# Editing a minibinder against 2-iminobutanoate/2-iminopropanoate deaminase

The target is 2-iminobutanoate/2-iminopropanoate deaminase from leotiomyceta.

Target sequence: MAAPVLSKDAPAPSPLMSQAVVYNGMVYCSGSLGIDPVTGKFATGSVADRTAQALKNLDAVLKAAGSGLHKTVKVNIFLSNIDYYSSVNDAYAKFFTQEVKPCRTCVVVAELPLGAEVEIEATGFI

Starting binder: GKLSKKEKKEKKKELKKNRAFLKALLKWLKEFVALPKEQRKADKMQIEEYLKVGQEVADEMDPDDPLVKEFFAIKKKYAELAAKDQ

Predicted structure:
């Protein structure tokens, strides 16, 4: 049976979705746009700062399920512009230093919600 | 109190986070309790997890805070609805 996950250390939930769902020992997270949970707005600074915030939010959600970024198996990254790719990768690399890194897809899309530059979703294990 | 300057800044930041979180959670809970009975029953596990986390946040706040009072009112309303849904 699938179970919802809620962390008070990530942006507040929407009635449309769970922050994550646990099923069969796996944690499936909703995408994160780099919203600062304290302000409810995009993290200030550069696209790298919003990338870091997105990953911190995902880590909080994963940890609420008994997982963490170090237990991630798949990451999907969505960009609004390929010009962000290098900067996003530099920020991303600081969060995934484990021996077996998650597999990854990164693509550019026409638009992201709220005019975001980056959206990141993760799937992890418990 | 005896809090250092750093501790006061962290406490204010934590309170701001807790208030923003509880406010957003209340919006979600109000929409949820307004759903038709069958939808509420289908989502019971999610509602109850959200009430659990909301309780944890409310416990860290001033009990006289209007958001805390509102949280307990919606928790009571859910309990009444859940009893009827049995």
């Amino acid at each position: 049976m699938a179970a919802p996950v809620l962390s008070k250390d990530a942006p507040a939930p929407s009635p449309l979705m769970s922050q994550a769902v646990v099923y069969n020992g796996m944690v499936y997270c909703s995408g994160s746009l780099g919203i600062d949970p304290v302000t409810g707005k995009f993290a200030t600074g550069s696209v790298a700062d919003r990338t870091a915030q997105a990953l911190k939010n995902l880590d909080a959600v994963l940890k609420a399920a008994g997982s963490g970024l170090h237990k991630t198996v798949k990451v999907n990254i969505f960009l609004s512009n390929i010009d962000y790719y290098s900067s996003v990768n530099d920020a991303y690399a600081k969060f995934f230093t484990q021996e077996v890194k998650p597999c990854r897809t990164c693509v550019v899309v026409a638009e992201l919600p709220l005019g975001a530059e980056v959206e990141i979703e993760a799937t992890g294990f418990i | 109190g005896k809090l250092s300057k750093k501790e006061k800044k962290e406490k204010k930041k934590e309170l701001k986070k807790n208030r923003a979180f509880l406010k957003a959670l209340l919006k979600w809970l109000k929409e949820f309790v307004a759903l038709p009975k069958e939808q509420r029953k289908a989502d019971k596990m999610q509602i109850e997890e959200y009430l659990k986390v909301g309780q944890e946040v409310a416990d860290e706040m001033d009990p006289d805070d209007p958001l805390v009072k509102e949280f307990f009112a919606i928790k009571k309303k859910y309990a009444e609805l859940a009893a009827k849904d049995q």

All structures and outcomes here were computed, with each edit judged by comparing predicted interfaces rather than by measurement.

Trial 1. F21L/M45I changed one residue in each of the binder's first two helices. Phe21 had rested against the target's Leu6, Ser7, Lys8 and Ala12, and Met45 against its Met1, Ala3 and Pro4. The pair was predicted to weaken binding, so the starting design stayed. The binder could no longer be placed reliably on the target. Leucine covers less surface than an aromatic ring, and isoleucine is shorter and stiffer than methionine, so either could have spoiled the fit.

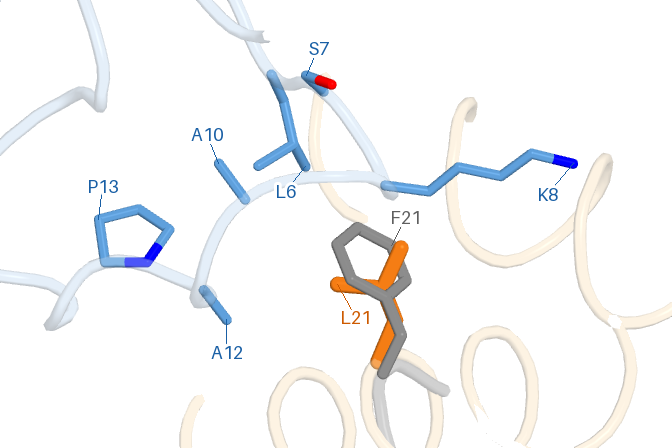
F21L beside the target's Leu6, Lys8 and Ala12, with the old side chain in gray, the new one in orange and target residues in blue. Each close-up shows one of several predicted models, with close polar atoms joined by dashes; the discussion ignores those that don't recur across predictions.

Trial 2. E14Q neutralized a glutamate in the first helix that formed a salt bridge with the target's Lys8. Predicted binding was essentially unchanged, and the edit was not kept. Gln14 made no lasting contact with the target. The bridge was probably worth little, as is common for charge pairs that compete with water.

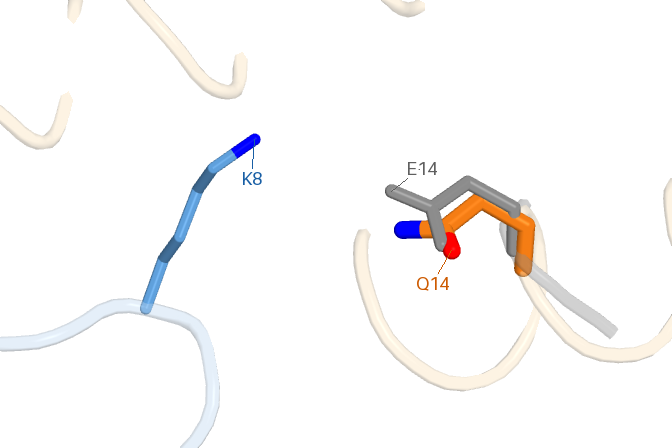
E14Q and the target's Lys8.

Trial 3. A24L enlarged a first-helix alanine that only grazed the target's Ala12. In silico, the variant performed about as well as the starting design, which remained in place. Leu24 did settle against Ala12, but covering such a small side chain apparently added little.

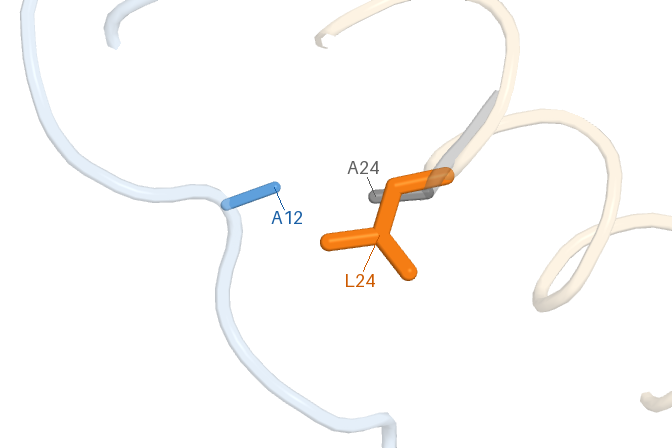
A24L next to the target's Ala12.

Trial 4. W28E put a glutamate in the first helix where a tryptophan had lain against the target's Ser14 and Pro15. It underperformed in silico and was dropped. No dependable arrangement of the complex emerged. A likely reason is that this uncharged stretch of target loop offered nothing to compensate a carboxylate for losing its surrounding water.

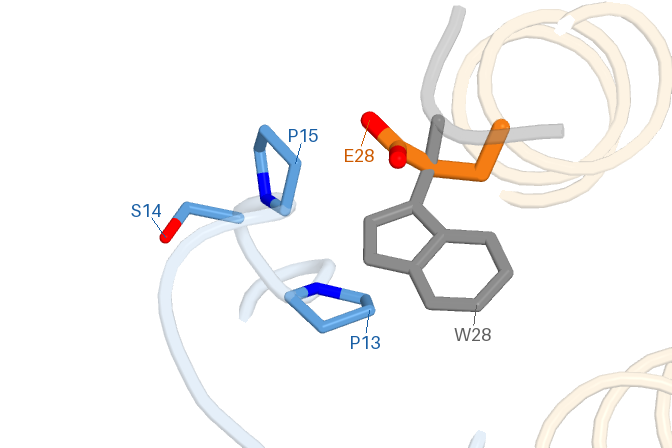
W28E alongside the target's Pro13, Ser14 and Pro15.

Trial 5. K17Y/Q46K altered two polar residues. Lys17, in the first helix, formed a salt bridge with the target's Asp9, leaned on its Val38 and sat near the like charge of its Lys8. Gln46, in the second helix, hydrogen-bonded to the target's Ser18. Binding was predicted to weaken, and neither edit was kept. The binder's placement became uncertain. Tyrosine cannot form the salt bridge, and lysine may be a poor stand-in for the glutamine amide, but the two effects could not be separated.

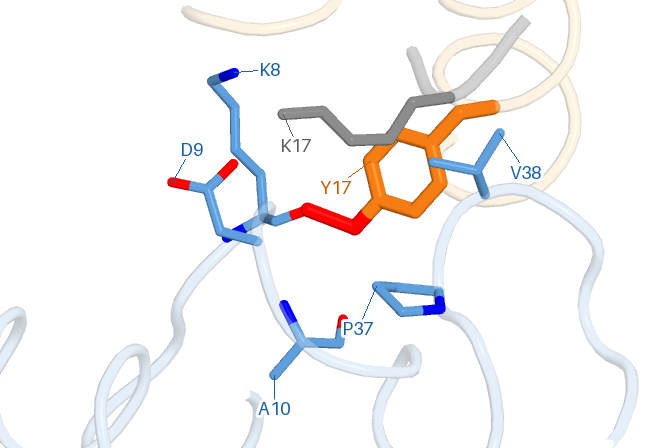
K17Y among the target's Lys8, Asp9, Pro37 and Val38.

Trial 6. L25P/E31F edited two first-helix residues with only glancing contacts, Leu25 to the target's Leu6 and Pro13, and Glu31 to its Pro15. This variant underperformed the starting design in silico and was set aside. It had no well-defined position on the target. Proline lacks the backbone NH that a helix relies on, making it the natural suspect, although E31F was not tested alone.

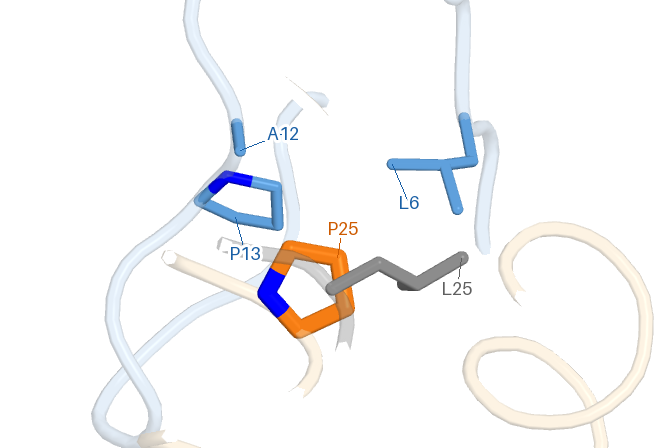
L25P near the target's Leu6, Ala12 and Pro13.

Trial 7. A20V added two methyl groups to a first-helix alanine that just brushed the target's Val38. The edit was predicted to strengthen binding and gave the best design so far. Val20 nestled against the target's Thr39, and the binder's Lys17 gained contact with Pro37, while Met45 lost touch with the target's Met1. The valine probably filled a small gap beside this second target loop.

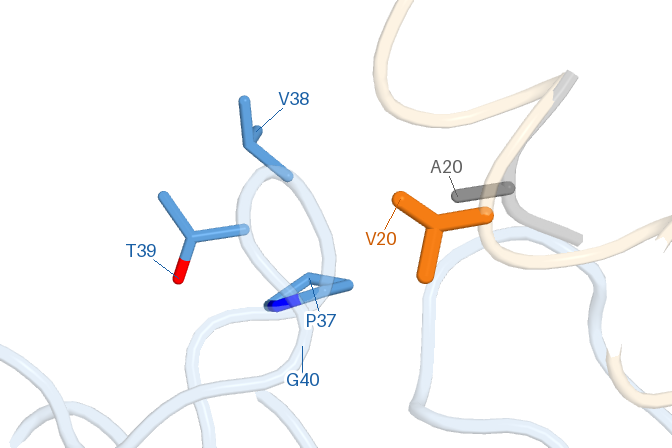
A20V facing the target's Pro37, Val38, Thr39 and Gly40.

Trial 8. F21L/E60D shortened two side chains in the Val20 design. Phe21 had covered the target's Leu6, Ser7, Lys8 and Ala12, and Glu60, in the second helix, had formed a salt bridge with Lys8. The pair was predicted to weaken binding sharply and was discarded. Once again, the complex could not be modelled with confidence. F21L was shared with trial 1, which cast suspicion on the loss of the ring, but aspartate's shorter reach may also have mattered.

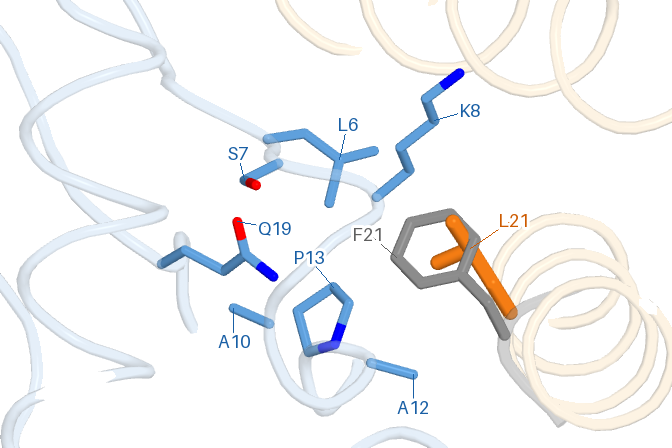
F21L with the target's Leu6, Ser7, Lys8, Ala12 and Gln19.

Trial 9. V33A trimmed a first-helix valine that had no consistent contact with the target. It outperformed the best design so far in silico and was carried forward. Ala33 did not engage the target either, though the binder's Glu49 now lay against the target's Leu6. The contacts do not readily explain the gain. Alanine suits a helix better than valine does, so the effect may have come through the binder's own structure.

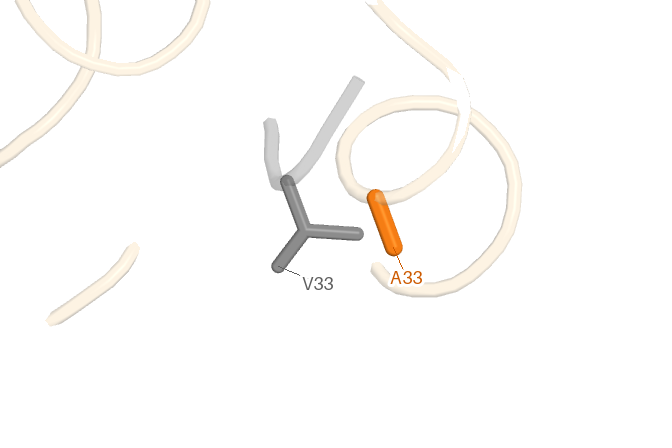
V33A, with no target residue close enough to be drawn.

Trial 10. E49L replaced the second-helix glutamate that had come to rest on the target's Leu6. Predicted binding strengthened, and Leu49 joined Val20 and Ala33 in the best design so far. The leucine contacted both Pro4 and Leu6 of the target. Those side chains are nonpolar, so a hydrocarbon partner probably suited them better than a charged group that prefers water.

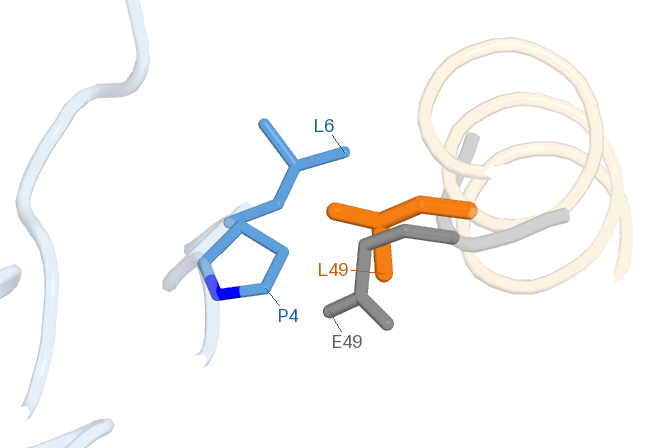
E49L against the target's Pro4 and Leu6.

Trial 11. W28T/F32L exchanged two aromatic residues in the first helix for smaller ones. Trp28 had touched the target's Ser14 and Pro15, and Phe32 its Pro15. Together they outperformed the best design so far in silico, and both were kept. The new residues preserved those contacts, and Thr28 added a hydrogen bond to the backbone of the target's Pro13. Elsewhere, the binder's Glu31, Met45 and Leu49 gained contacts with Pro15, Ala3 and Val5, respectively, while Lys17 stopped packing against Asp9. Less bulk may have let the helices sit closer, though neither edit can be credited alone. The result also suggested that the trouble in trial 4 lay more with glutamate than with losing tryptophan.

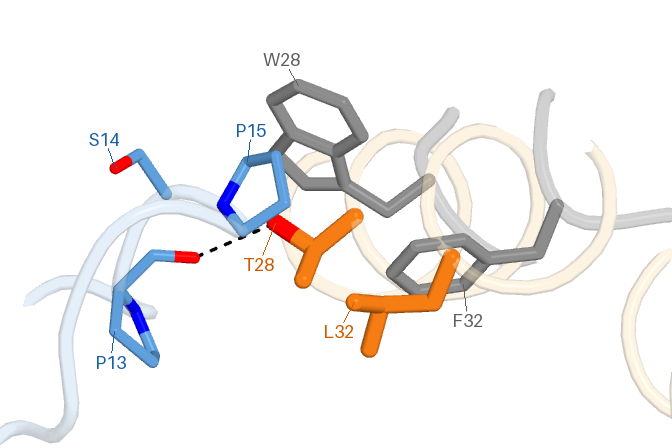
W28T/F32L along the target's Pro13, Ser14 and Pro15.

Trial 12. F21M substituted a flexible chain for the binder ring that spanned the target's Leu6, Ser7, Lys8 and Ala12. A large weakening of binding was predicted, so Phe21 stayed. Met21 reached only Lys8 and Ala12. Although the binder's Lys17 packed against Asp9 again, Val20 left Thr39, Glu31 left Pro15, and Thr28 lost its backbone hydrogen bond. This single edit suggested that the broad, rigid ring helped seat the whole helix, consistent with both trials containing F21L.

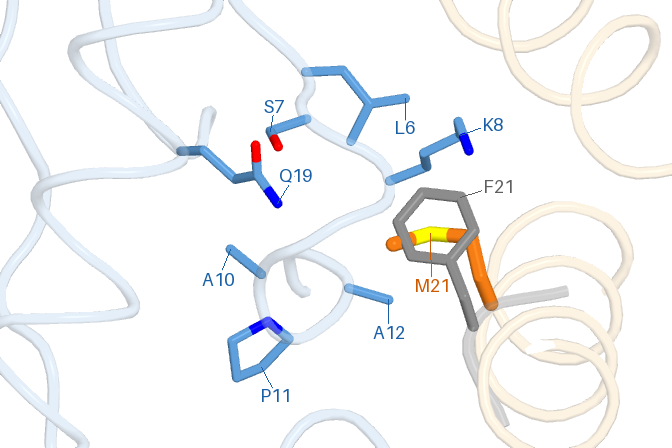
F21M near the target's Leu6, Ser7, Lys8 and Ala12.

Trial 13. Y50I replaced a second-helix tyrosine that lay across the target's Leu6 and Pro13. The variant underperformed the best design so far in silico and was not retained. Ile50 made only faint contact with Leu6 and missed Pro13, and the binder's Met45 came away from the target's Ala3. Being nonpolar was apparently insufficient without the ring's reach.

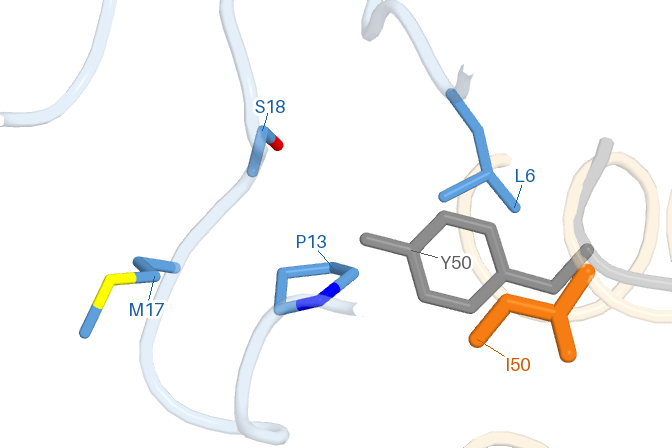
Y50I with the target's Leu6, Pro13, Met17 and Ser18.

Trial 14. V53L lengthened a second-helix valine that sat on the target's Leu6. It was predicted to weaken binding, and valine was retained. Leu53 touched more of the target, adding Ser7 and Lys8 to Leu6, so lost contacts do not account for the result. The larger side chain may have crowded a spot that valine already filled.

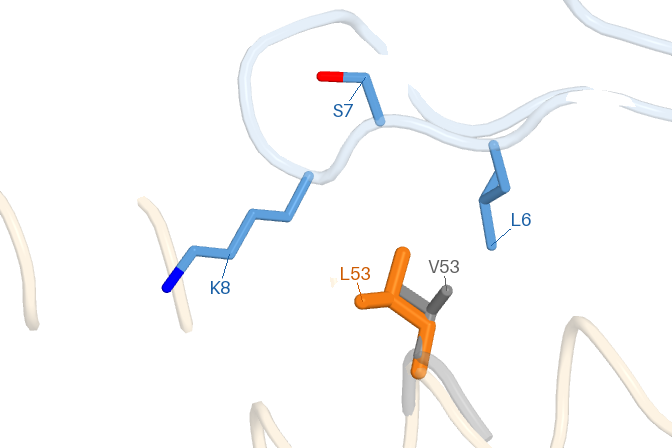
V53L beside the target's Leu6, Ser7 and Lys8.

Trial 15. Y50D put a short acidic side chain in place of the binder tyrosine bridging the target's Leu6 and Pro13. In silico it underperformed, leaving the best design so far unchanged. Asp50 scarcely reached Leu6. Since isoleucine had lost much the same contacts, the simplest explanation was the missing ring, with no need to blame the charge.

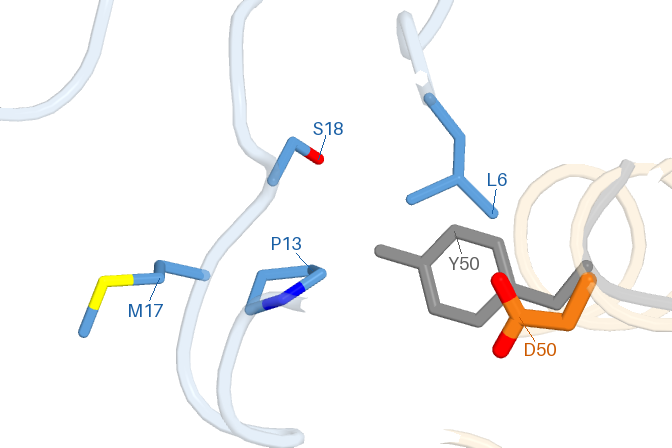
Y50D with the target's Leu6, Pro13, Met17 and Ser18.

Trial 16. L49A/V57I shrank one second-helix residue and enlarged another. Leu49 had covered the target's Pro4, Val5 and Leu6, while Val57 touched its Lys8. Binding was predicted to weaken greatly, and both edits were dropped. Ile57 still met Lys8, but Ala49 kept only a light touch on Leu6. The binder's Thr28 lost its hydrogen bond and Glu31 left Pro15. Its Lys17 regained packing on Asp9, and Gln46 hydrogen-bonded to the backbone of the target's Met17. Stripping away the leucine's nonpolar surface was the likelier cause, though V57I was not isolated.

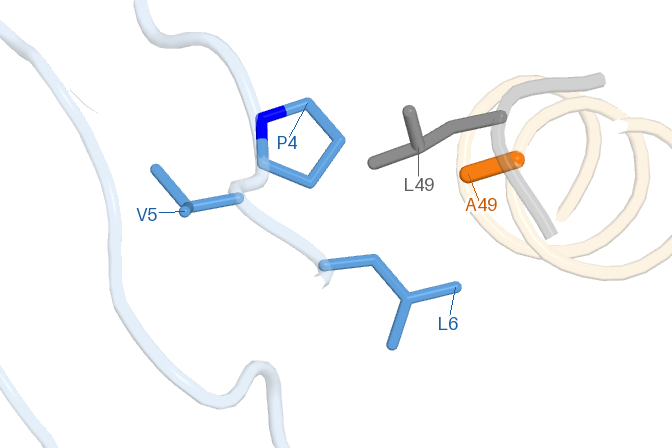
L49A opposite the target's Pro4, Val5 and Leu6.

The best design overall came from trial 11 and carried A20V/W28T/F32L/V33A/E49L. It far outperformed the starting design in silico, and its interface was predicted with confidence.

Final binder: GKLSKKEKKEKKKELKKNRVFLKALLKTLKELAALPKEQRKADKMQIELYLKVGQEVADEMDPDDPLVKEFFAIKKKYAELAAKDQ

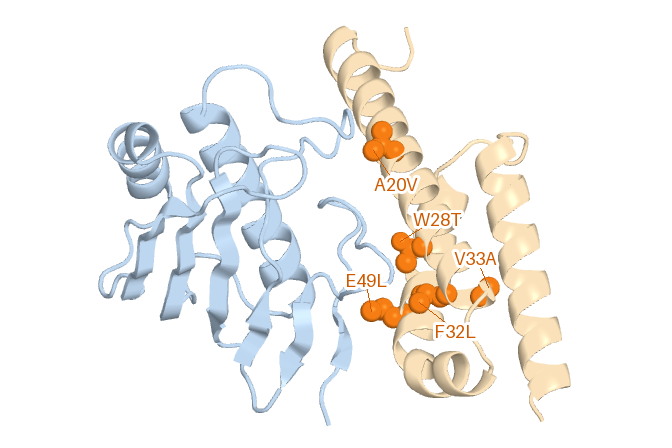
The final complex, with the target in pale blue, the binder in pale orange and the side chains that differ from the start as orange spheres.

For this target, the predictions favor a binder that wraps nonpolar side chains around the N-terminal stretch from Pro4 to Pro15, especially Leu6. On the binder, that means aromatic rings at Phe21 and Tyr50, a leucine at position 49 and a compact valine at position 53. A valine at position 20 suits the neighboring target loop at Thr39. Near the target's Pro13 and Pro15, the smaller binder pair Thr28 and Leu32 is favored, with threonine supplying a hydrogen bond to the target backbone. Away from the interface, alanine is preferred over valine at binder position 33.

The predictions argue against giving up either ring for the smaller side chains tried, placing glutamate at binder positions 28 or 49, or enlarging Val53 to leucine. Proline within the first helix and alanine at position 49 also look risky, though each was tried only alongside another edit. Contacts alone were an unreliable guide: neither losing the binder's Glu14 salt bridge nor adding packing at position 24 made an appreciable difference to predicted binding.